# Redesigning a minibinder against a cupin protein

Our target was a cupin type-2 domain-containing protein from Actinomycetes.

Target sequence: MTDDDEASGRTAEGSFVLRETDLPADGWDDARGRLRWRTLFSAGSTPTRSMVTGVAELPEGGFLALHRHDQAETYYVLSGRGVVVLEGTEHEVGPGSTVFVPGRAEHGARNTGDEPLRVHYVLDADDFAEVEYEFS

Starting binder sequence: QFNFSRLSDAQLRKKLRNLKEFLRRLLARGNDRSTRRLIEFVKRQIKRVIAVLRRNARRRRHGHGSSQ

Co-folded model of the target and the binder:
């Protein structure tokens, strides 16, 4: 019963709150994509595990090229409009759209609106560096 | 604990830059308990990344004949 409290040393994550602007931004502007993102939770940078979370922002004309990786992924569209390609099928998305990508499924996205397309994502991984992108 | 030894030197240097920027932003926040815990965690990760980079550099010099 109290042993779970003492196990916190190996799985000890205190709860905390961050704002996305507390995290540095990263991005691509090449064949892989035209977008920026902020990795919010990722092991090694935050005292977390089991999930990598972030916010991606595709500017007008922005995209993330077709790719795959081992990790399953979710998207939640915060704002903007676009298309997510899932295993060869195009799906229009907008605020409130939620997407599930199984591991190894080919996917990509593009902004089709005139406002930034902002997407919260979650990867089934401990750390973002573990995610090996395989572009088509 | 996250295993930094699995990362390449390029990945470690990128993570180090990001950790330092995160630390800078945390230090600019208020002084509440959860912020202090995160600051100490991030400082530890910075030390660990630096230690791995130094170990990797020593392995290259040792394998390159630095014992001469």
């Amino acid at each position: 019963m109290t042993d779970d409290d003492e196990a916190s040393g190996r799985t000890a994550e205190g709860s905390f709150v961050l704002r996305e602007t507390d995290l540095p931004a990263d991005g691509w502007d090449d064949a892989r994509g035209r977008l920026r993102w902020r990795t919010l939770f990722s092991a090694g940078s935050t005292p977390t595990r089991s999930m990598v979370t972030g916010v991606a922002e595709l500017p007008e004309g922005g995209f993330l090229a077709l790719h795959r990786h081992d990790q399953a992924e979710t998207y939640y569209v915060l704002s903007g409009r676009g298309v997510v390609v899932l295993e060869g099928t195009e799906h229009e998305v907008g605020p409130g759209s939620t997407v599930f990508v199984p591991g190894r499924a080919e996917h990509g996205a593009r902004n089709t609106g005139d406002e930034p397309l902002r997407v919260h994502y979650v990867l089934d991984a401990d750390d973002f560096a573990e995610v090996e992108y395989e572009f088509s | 604990q996250f295993n930094f030894s699995r990362l390449s030197d390029a990945q470690l240097r990128k993570k180090l830059r990001n950790l330092k920027e995160f630390l800078r932003r945390l230090l600019a926040r208020g002084n509440d308990r959860s912020t202090r815990r995160l600051i100490e965690f991030v400082k530890r990760q910075i030390k660990r990344v630096i230690a791995v980079l130094r170990r990797n550099a020593r392995r290259r010099r040792h394998g390159h004949g630095s014992s001469q």

The structures and binding effects I describe, however plausible, were all computed rather than measured.

## 1. L19R

With the starting design as our reference, L19R made predicted binding far worse. In the binder's first helix, L19 had rested against target S45. The variant could not be placed reliably, so we can only suspect that a long, charged side chain fitted poorly.

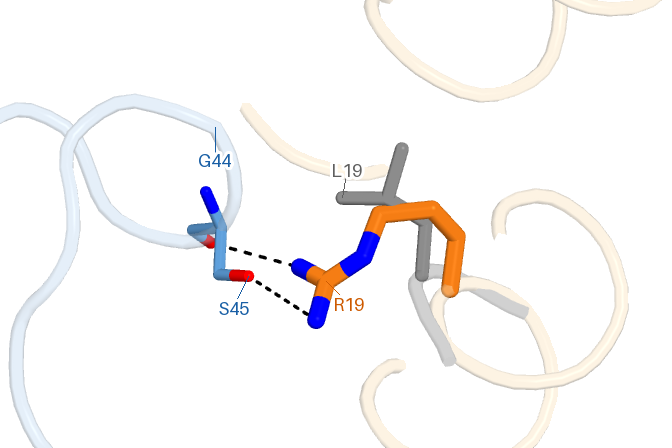
L19R beside target G44 and S45, with the old side chain gray, the new one orange and target residues blue. Each close-up shows one of several predicted models, with close polar atoms joined by dashes; the text follows the consensus of the predictions, so the two can differ.

## 2. F22L

Introduced into the same helix, F22L impaired predicted binding. The phenylalanine had spanned target L18, D22, L23 and T46, whereas leucine reached only D22 and L23. Being hydrophobic was apparently not enough without the ring's breadth.

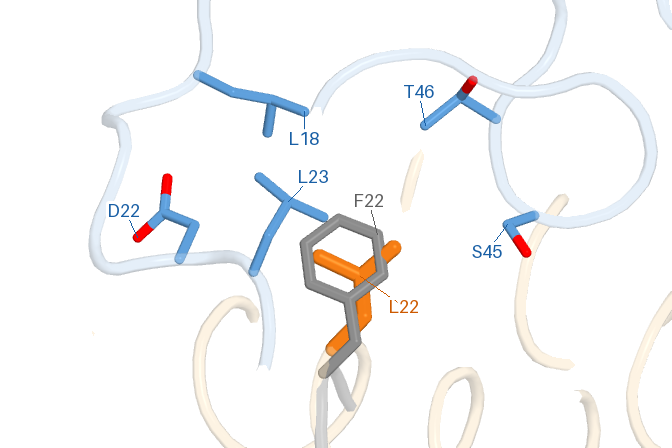
F22L among target L18, D22, L23, S45 and T46.

## 3. F2Y and R25N

Against the reference, the computed outcome for F2Y with R25N was about a wash. In the binder's opening loop, tyrosine gained a hydrogen bond to target D127 but lost E130. In helix 1, asparagine avoided the like charge of target R38 and traded a backbone hydrogen bond with target L23 for one with D22. Neither change was kept.

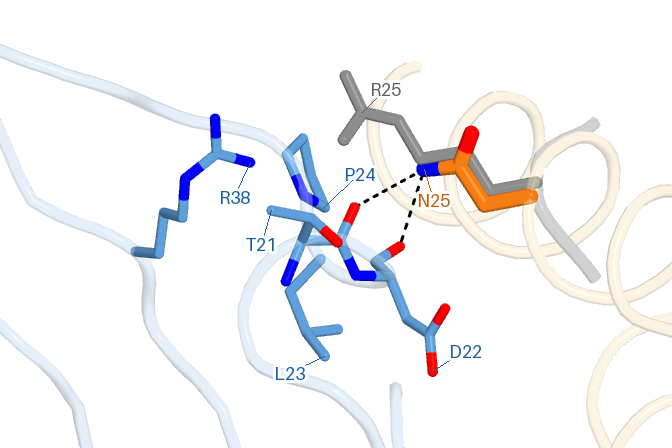
R25N near target T21, D22, L23 and R38.

## 4. F2L and E21A

Between the reference and the variant with F2L and E21A, the predictions strongly preferred the reference. Leucine retained target A43 and D127 but lost G44 and E130, while alanine in helix 1 let go of target P24. Binder R25 also lost its hydrogen bonds to the target backbone. We cannot divide the blame between the changes.

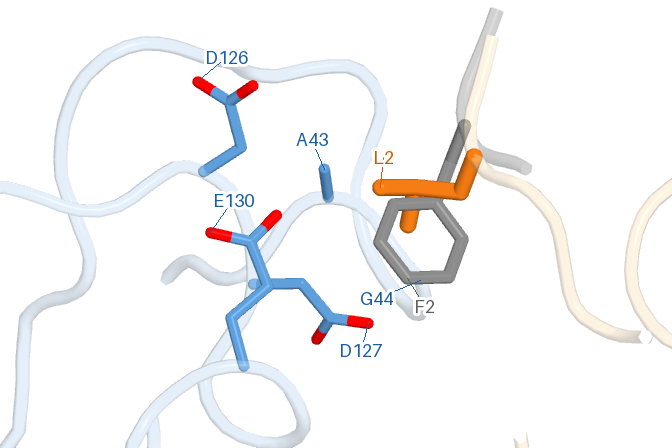
F2L near target A43, G44, D127 and E130.

## 5. F41D and Q45A

Together, F41D and Q45A in helix 2 greatly weakened modelled binding. The ring had covered target S45, T46 and P47, but aspartate met only P47. Binder position 45 merely grazed target G44 either way, making the ring's replacement the likelier cause.

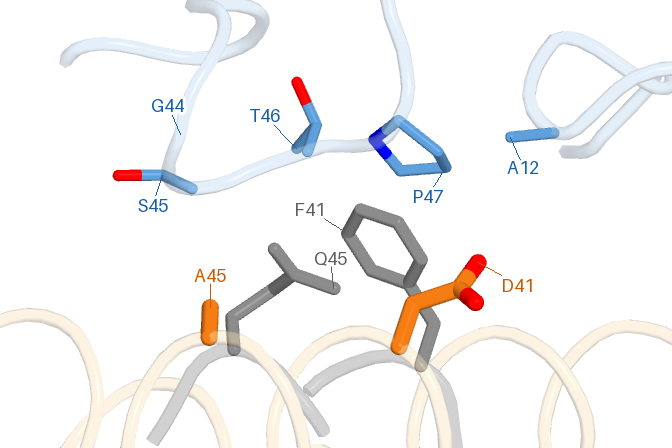
F41D and Q45A beside target G44, S45, T46 and P47.

## 6. F22E and L38A

The binder with F22E and L38A was expected to bind far less avidly than the reference. Binder F22 and L38 had converged on target L18 from separate helices, with L38 also covering target F16 and P47. No dependable bound arrangement emerged, plausibly because so much hydrophobic surface was gone.

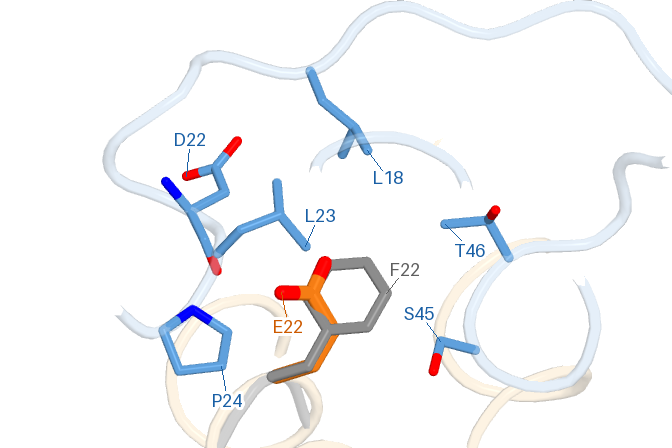
F22E, laid onto the reference's pose, near target L18, D22, L23 and T46.

## 7. R29F

R29F, in the loop between the helices, made the design bind worse in the predictions. Arginine had formed a salt bridge with target D22 and a hydrogen bond to the V17 backbone. Phenylalanine could offer neither, and only brushed target R19 and D22. A new salt bridge from binder R6 to target E130 apparently did not compensate.

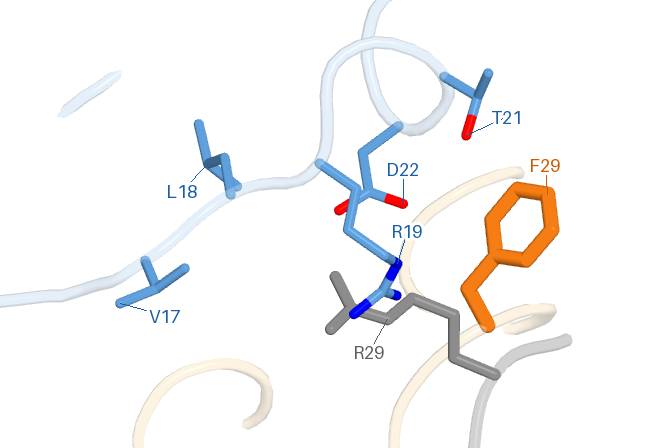
R29F near target V17, R19 and D22.

## 8. R37Y

Introduced into helix 2, R37Y improved predicted binding. Arginine had hardly reached target S15. Tyrosine lay against target G14, F16 and P47 and hydrogen-bonded to the G14 backbone, suggesting a use for both ring and hydroxyl. Elsewhere, binder S34 engaged target V17, and binder R6 paired with target E130. This variant became our reference.

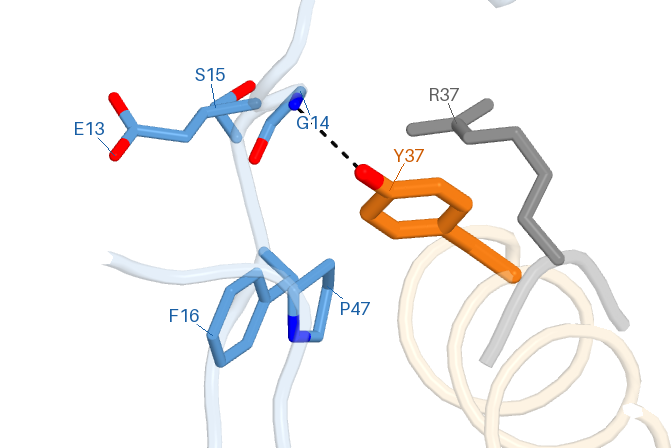
R37Y near target G14, S15, F16 and P47.

## 9. N18H and F41Y

Compared with that reference, the computed outcome for N18H with F41Y was a gain. Histidine in helix 1 stayed against target P24 and added a hydrogen bond to S45. Tyrosine preserved the ring's packing while bonding to the backbones of target A43 and T46. Either could have helped, and both joined R37Y in the reference.

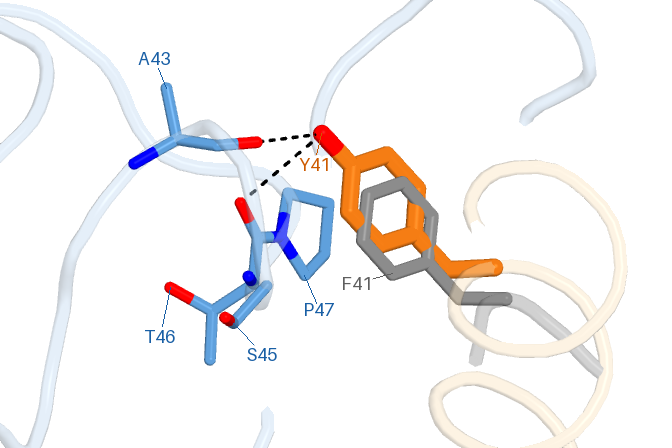
F41Y beside target A43, S45, T46 and P47.

## 10. R33I and Y41N

Of the reference and the variant with R33I and Y41N, the better predicted binder was the reference, by far. Binder position 33, in helix 2, made no lasting contact with either side chain. Asparagine bonded to the target S45 backbone but packed only against P47, so the missing ring probably mattered most.

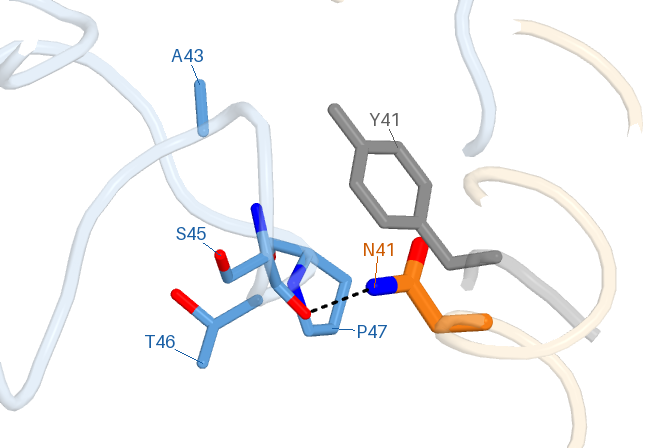
Y41N beside target A43, S45, T46 and P47.

## 11. R29Y and S34G

R29Y with S34G sharply weakened modelled binding. Tyrosine still touched target D22 but could not form the salt bridge. Glycine gave up serine's contacts with target F16 and V17, and may also have loosened helix 2.

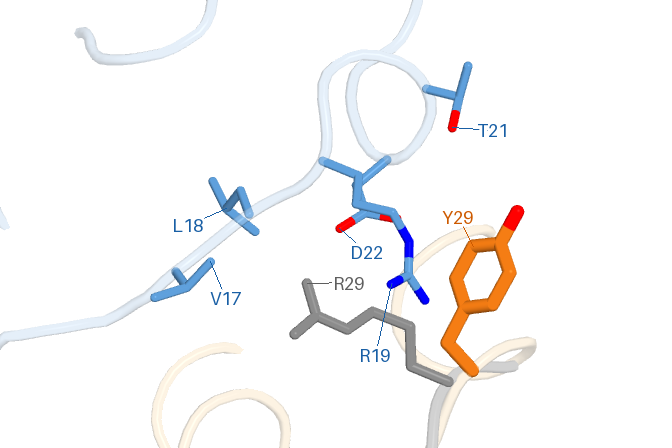
R29Y near target V17, R19 and D22.

## 12. L19K and Q45N

With L19K and Q45N, the binder was expected to bind much less avidly than the reference. Yet lysine hydrogen-bonded to target S45 and the G44 backbone, and asparagine settled against G44. Notice, though, that binder F2 and F4 lost target G44, and F2 also lost E130. Perhaps the new contacts displaced the opening loop.

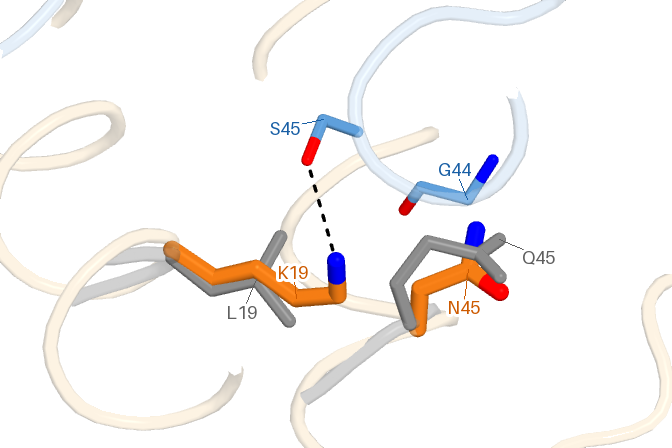
L19K and Q45N beside target G44 and S45.

## 13. F2Y and Y41A

F2Y with Y41A made predicted binding far worse. Binder Y2 again exchanged target E130 for a hydrogen bond to D127. Alanine kept only target P47, and binder F22 and R29 lost contacts too. Since F2Y had appeared in a roughly neutral variant, I would suspect Y41A.

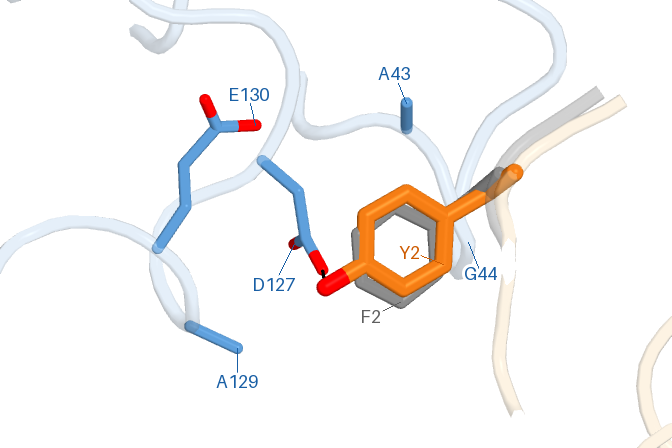
F2Y near target A43, G44, D127 and E130.

## 14. E21P and R25F

Introduced together, E21P and R25F impaired computed binding. Proline still touched target P24, though it may have strained helix 1. Phenylalanine lay against target D22, L23 and P24 without arginine's hydrogen bonds to the backbone. The salt bridge from binder K14 to target D26 also disappeared.

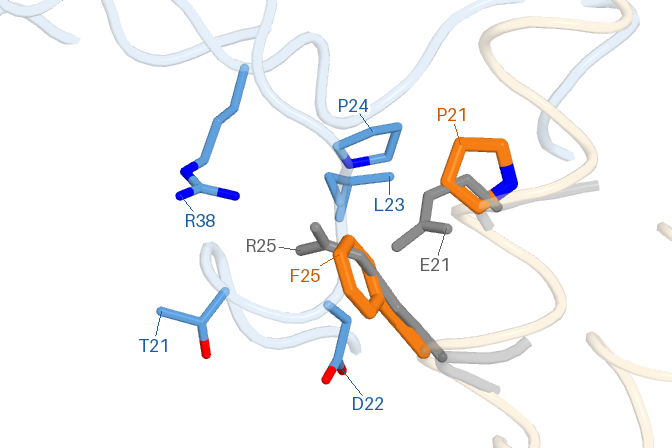
R25F and E21P near target T21, D22, L23 and P24.

## 15. F22Y and R33A

For F22Y with R33A, the predicted outcome against the reference was a large loss. Binder position 33 again had no stable partner. Tyrosine kept target D22, L23 and P24 but lost L18, S45 and T46, suggesting that this partly hydrophobic site accommodated a hydroxyl poorly.

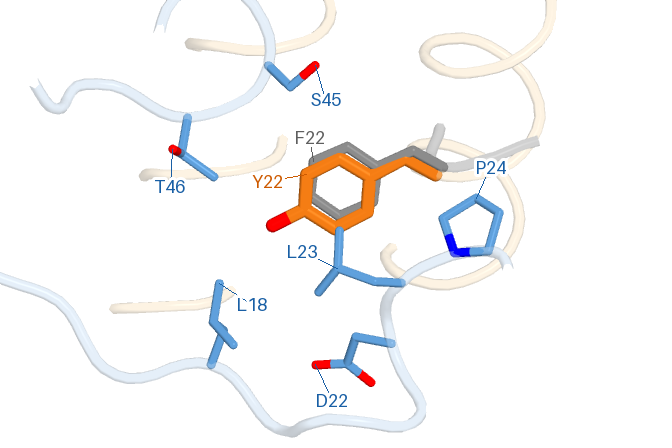
F22Y among target L18, D22, L23, P24, S45 and T46.

## 16. F22H and S34W

Between the reference and the variant with F22H and S34W, the reference was much the better modelled binder. The smaller, more polar histidine retained only target L23. Tryptophan touched target F16 but lost serine's packing and backbone hydrogen bond at V17. Either change could have hurt.

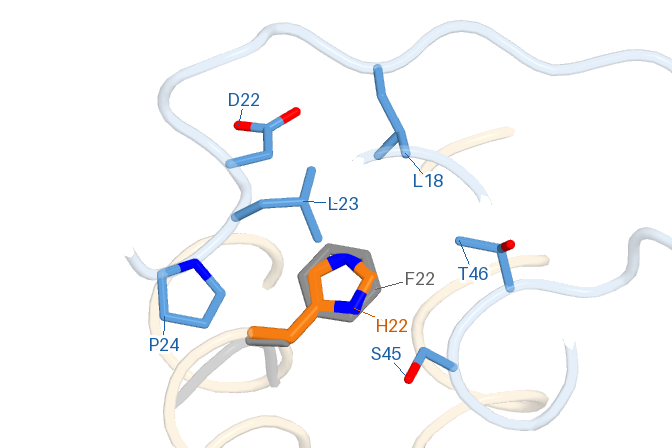
F22H among target L18, D22, L23 and T46.

## 17. L19N and S34D

L19N with S34D strengthened predicted binding. Asparagine stayed against target S45 and hydrogen-bonded to it and to the G44 backbone. Recall that lysine had made those bonds too, but here the opening loop kept its contacts, perhaps because asparagine is short and neutral. Aspartate preserved the contact with target F16 and the bond to V17, while binder Q45 settled against target G44. Both changes were kept, though neither was tested alone.

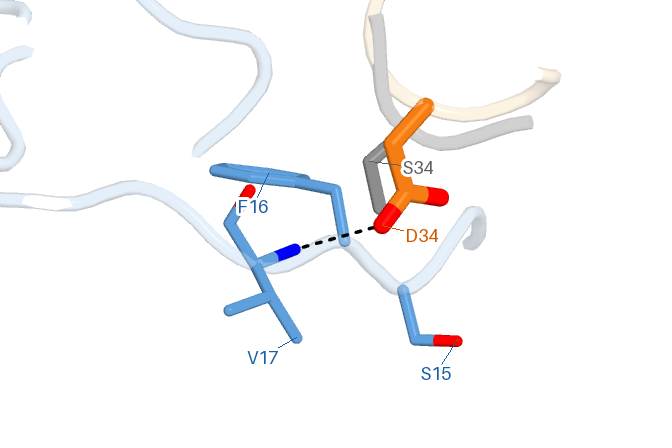
S34D beside target S15, F16 and V17.

## The resulting design and its lessons

That last variant was the best overall, carrying N18H, L19N, S34D, R37Y and F41Y. It was predicted to bind far better than the start, with a confidently modelled interface.

Final binder sequence: QFNFSRLSDAQLRKKLRHNKEFLRRLLARGNDRDTRYLIEYVKRQIKRVIAVLRRNARRRRHGHGSSQ

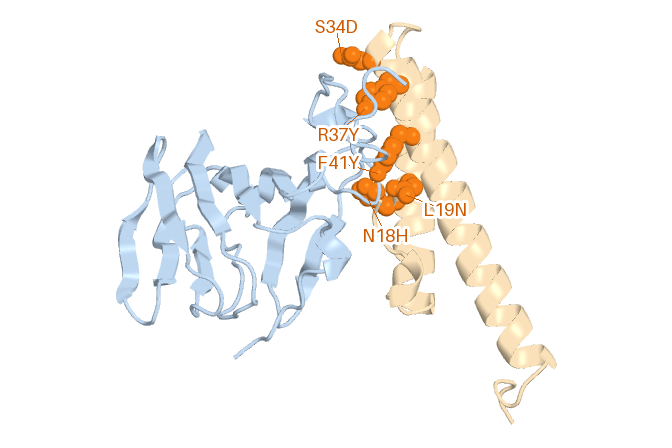
The final complex, with the target pale blue, the binder pale orange and side chains that differ from the start as orange spheres.

So what did this target want? The predictions favored broad packing by binder F22, Y37, L38 and Y41 across target F16, L18, L23 and the S45 to P47 loop, with binder F2 spanning target A43, G44, D127 and E130. Tyrosine suited binder positions 37 and 41, where it could also bond to the target backbone. At position 22, every variant without phenylalanine fared worse.

Around those rings, the favored design had compact polar residues at binder positions 19 and 34, histidine at 18, and R25 bonding to the target backbone. Binder R6, K14, K15 and R29 supplied positive charges for target E130, D26, D127 and D22, respectively.

Because many changes came in pairs, some warnings remain tentative. Still, the predictions favored avoiding long, positive side chains at binder position 19, aromatic replacements for the arginines at 25 and 29, glycine or tryptophan at 34, and removal of the rings at 2, 22 and 41.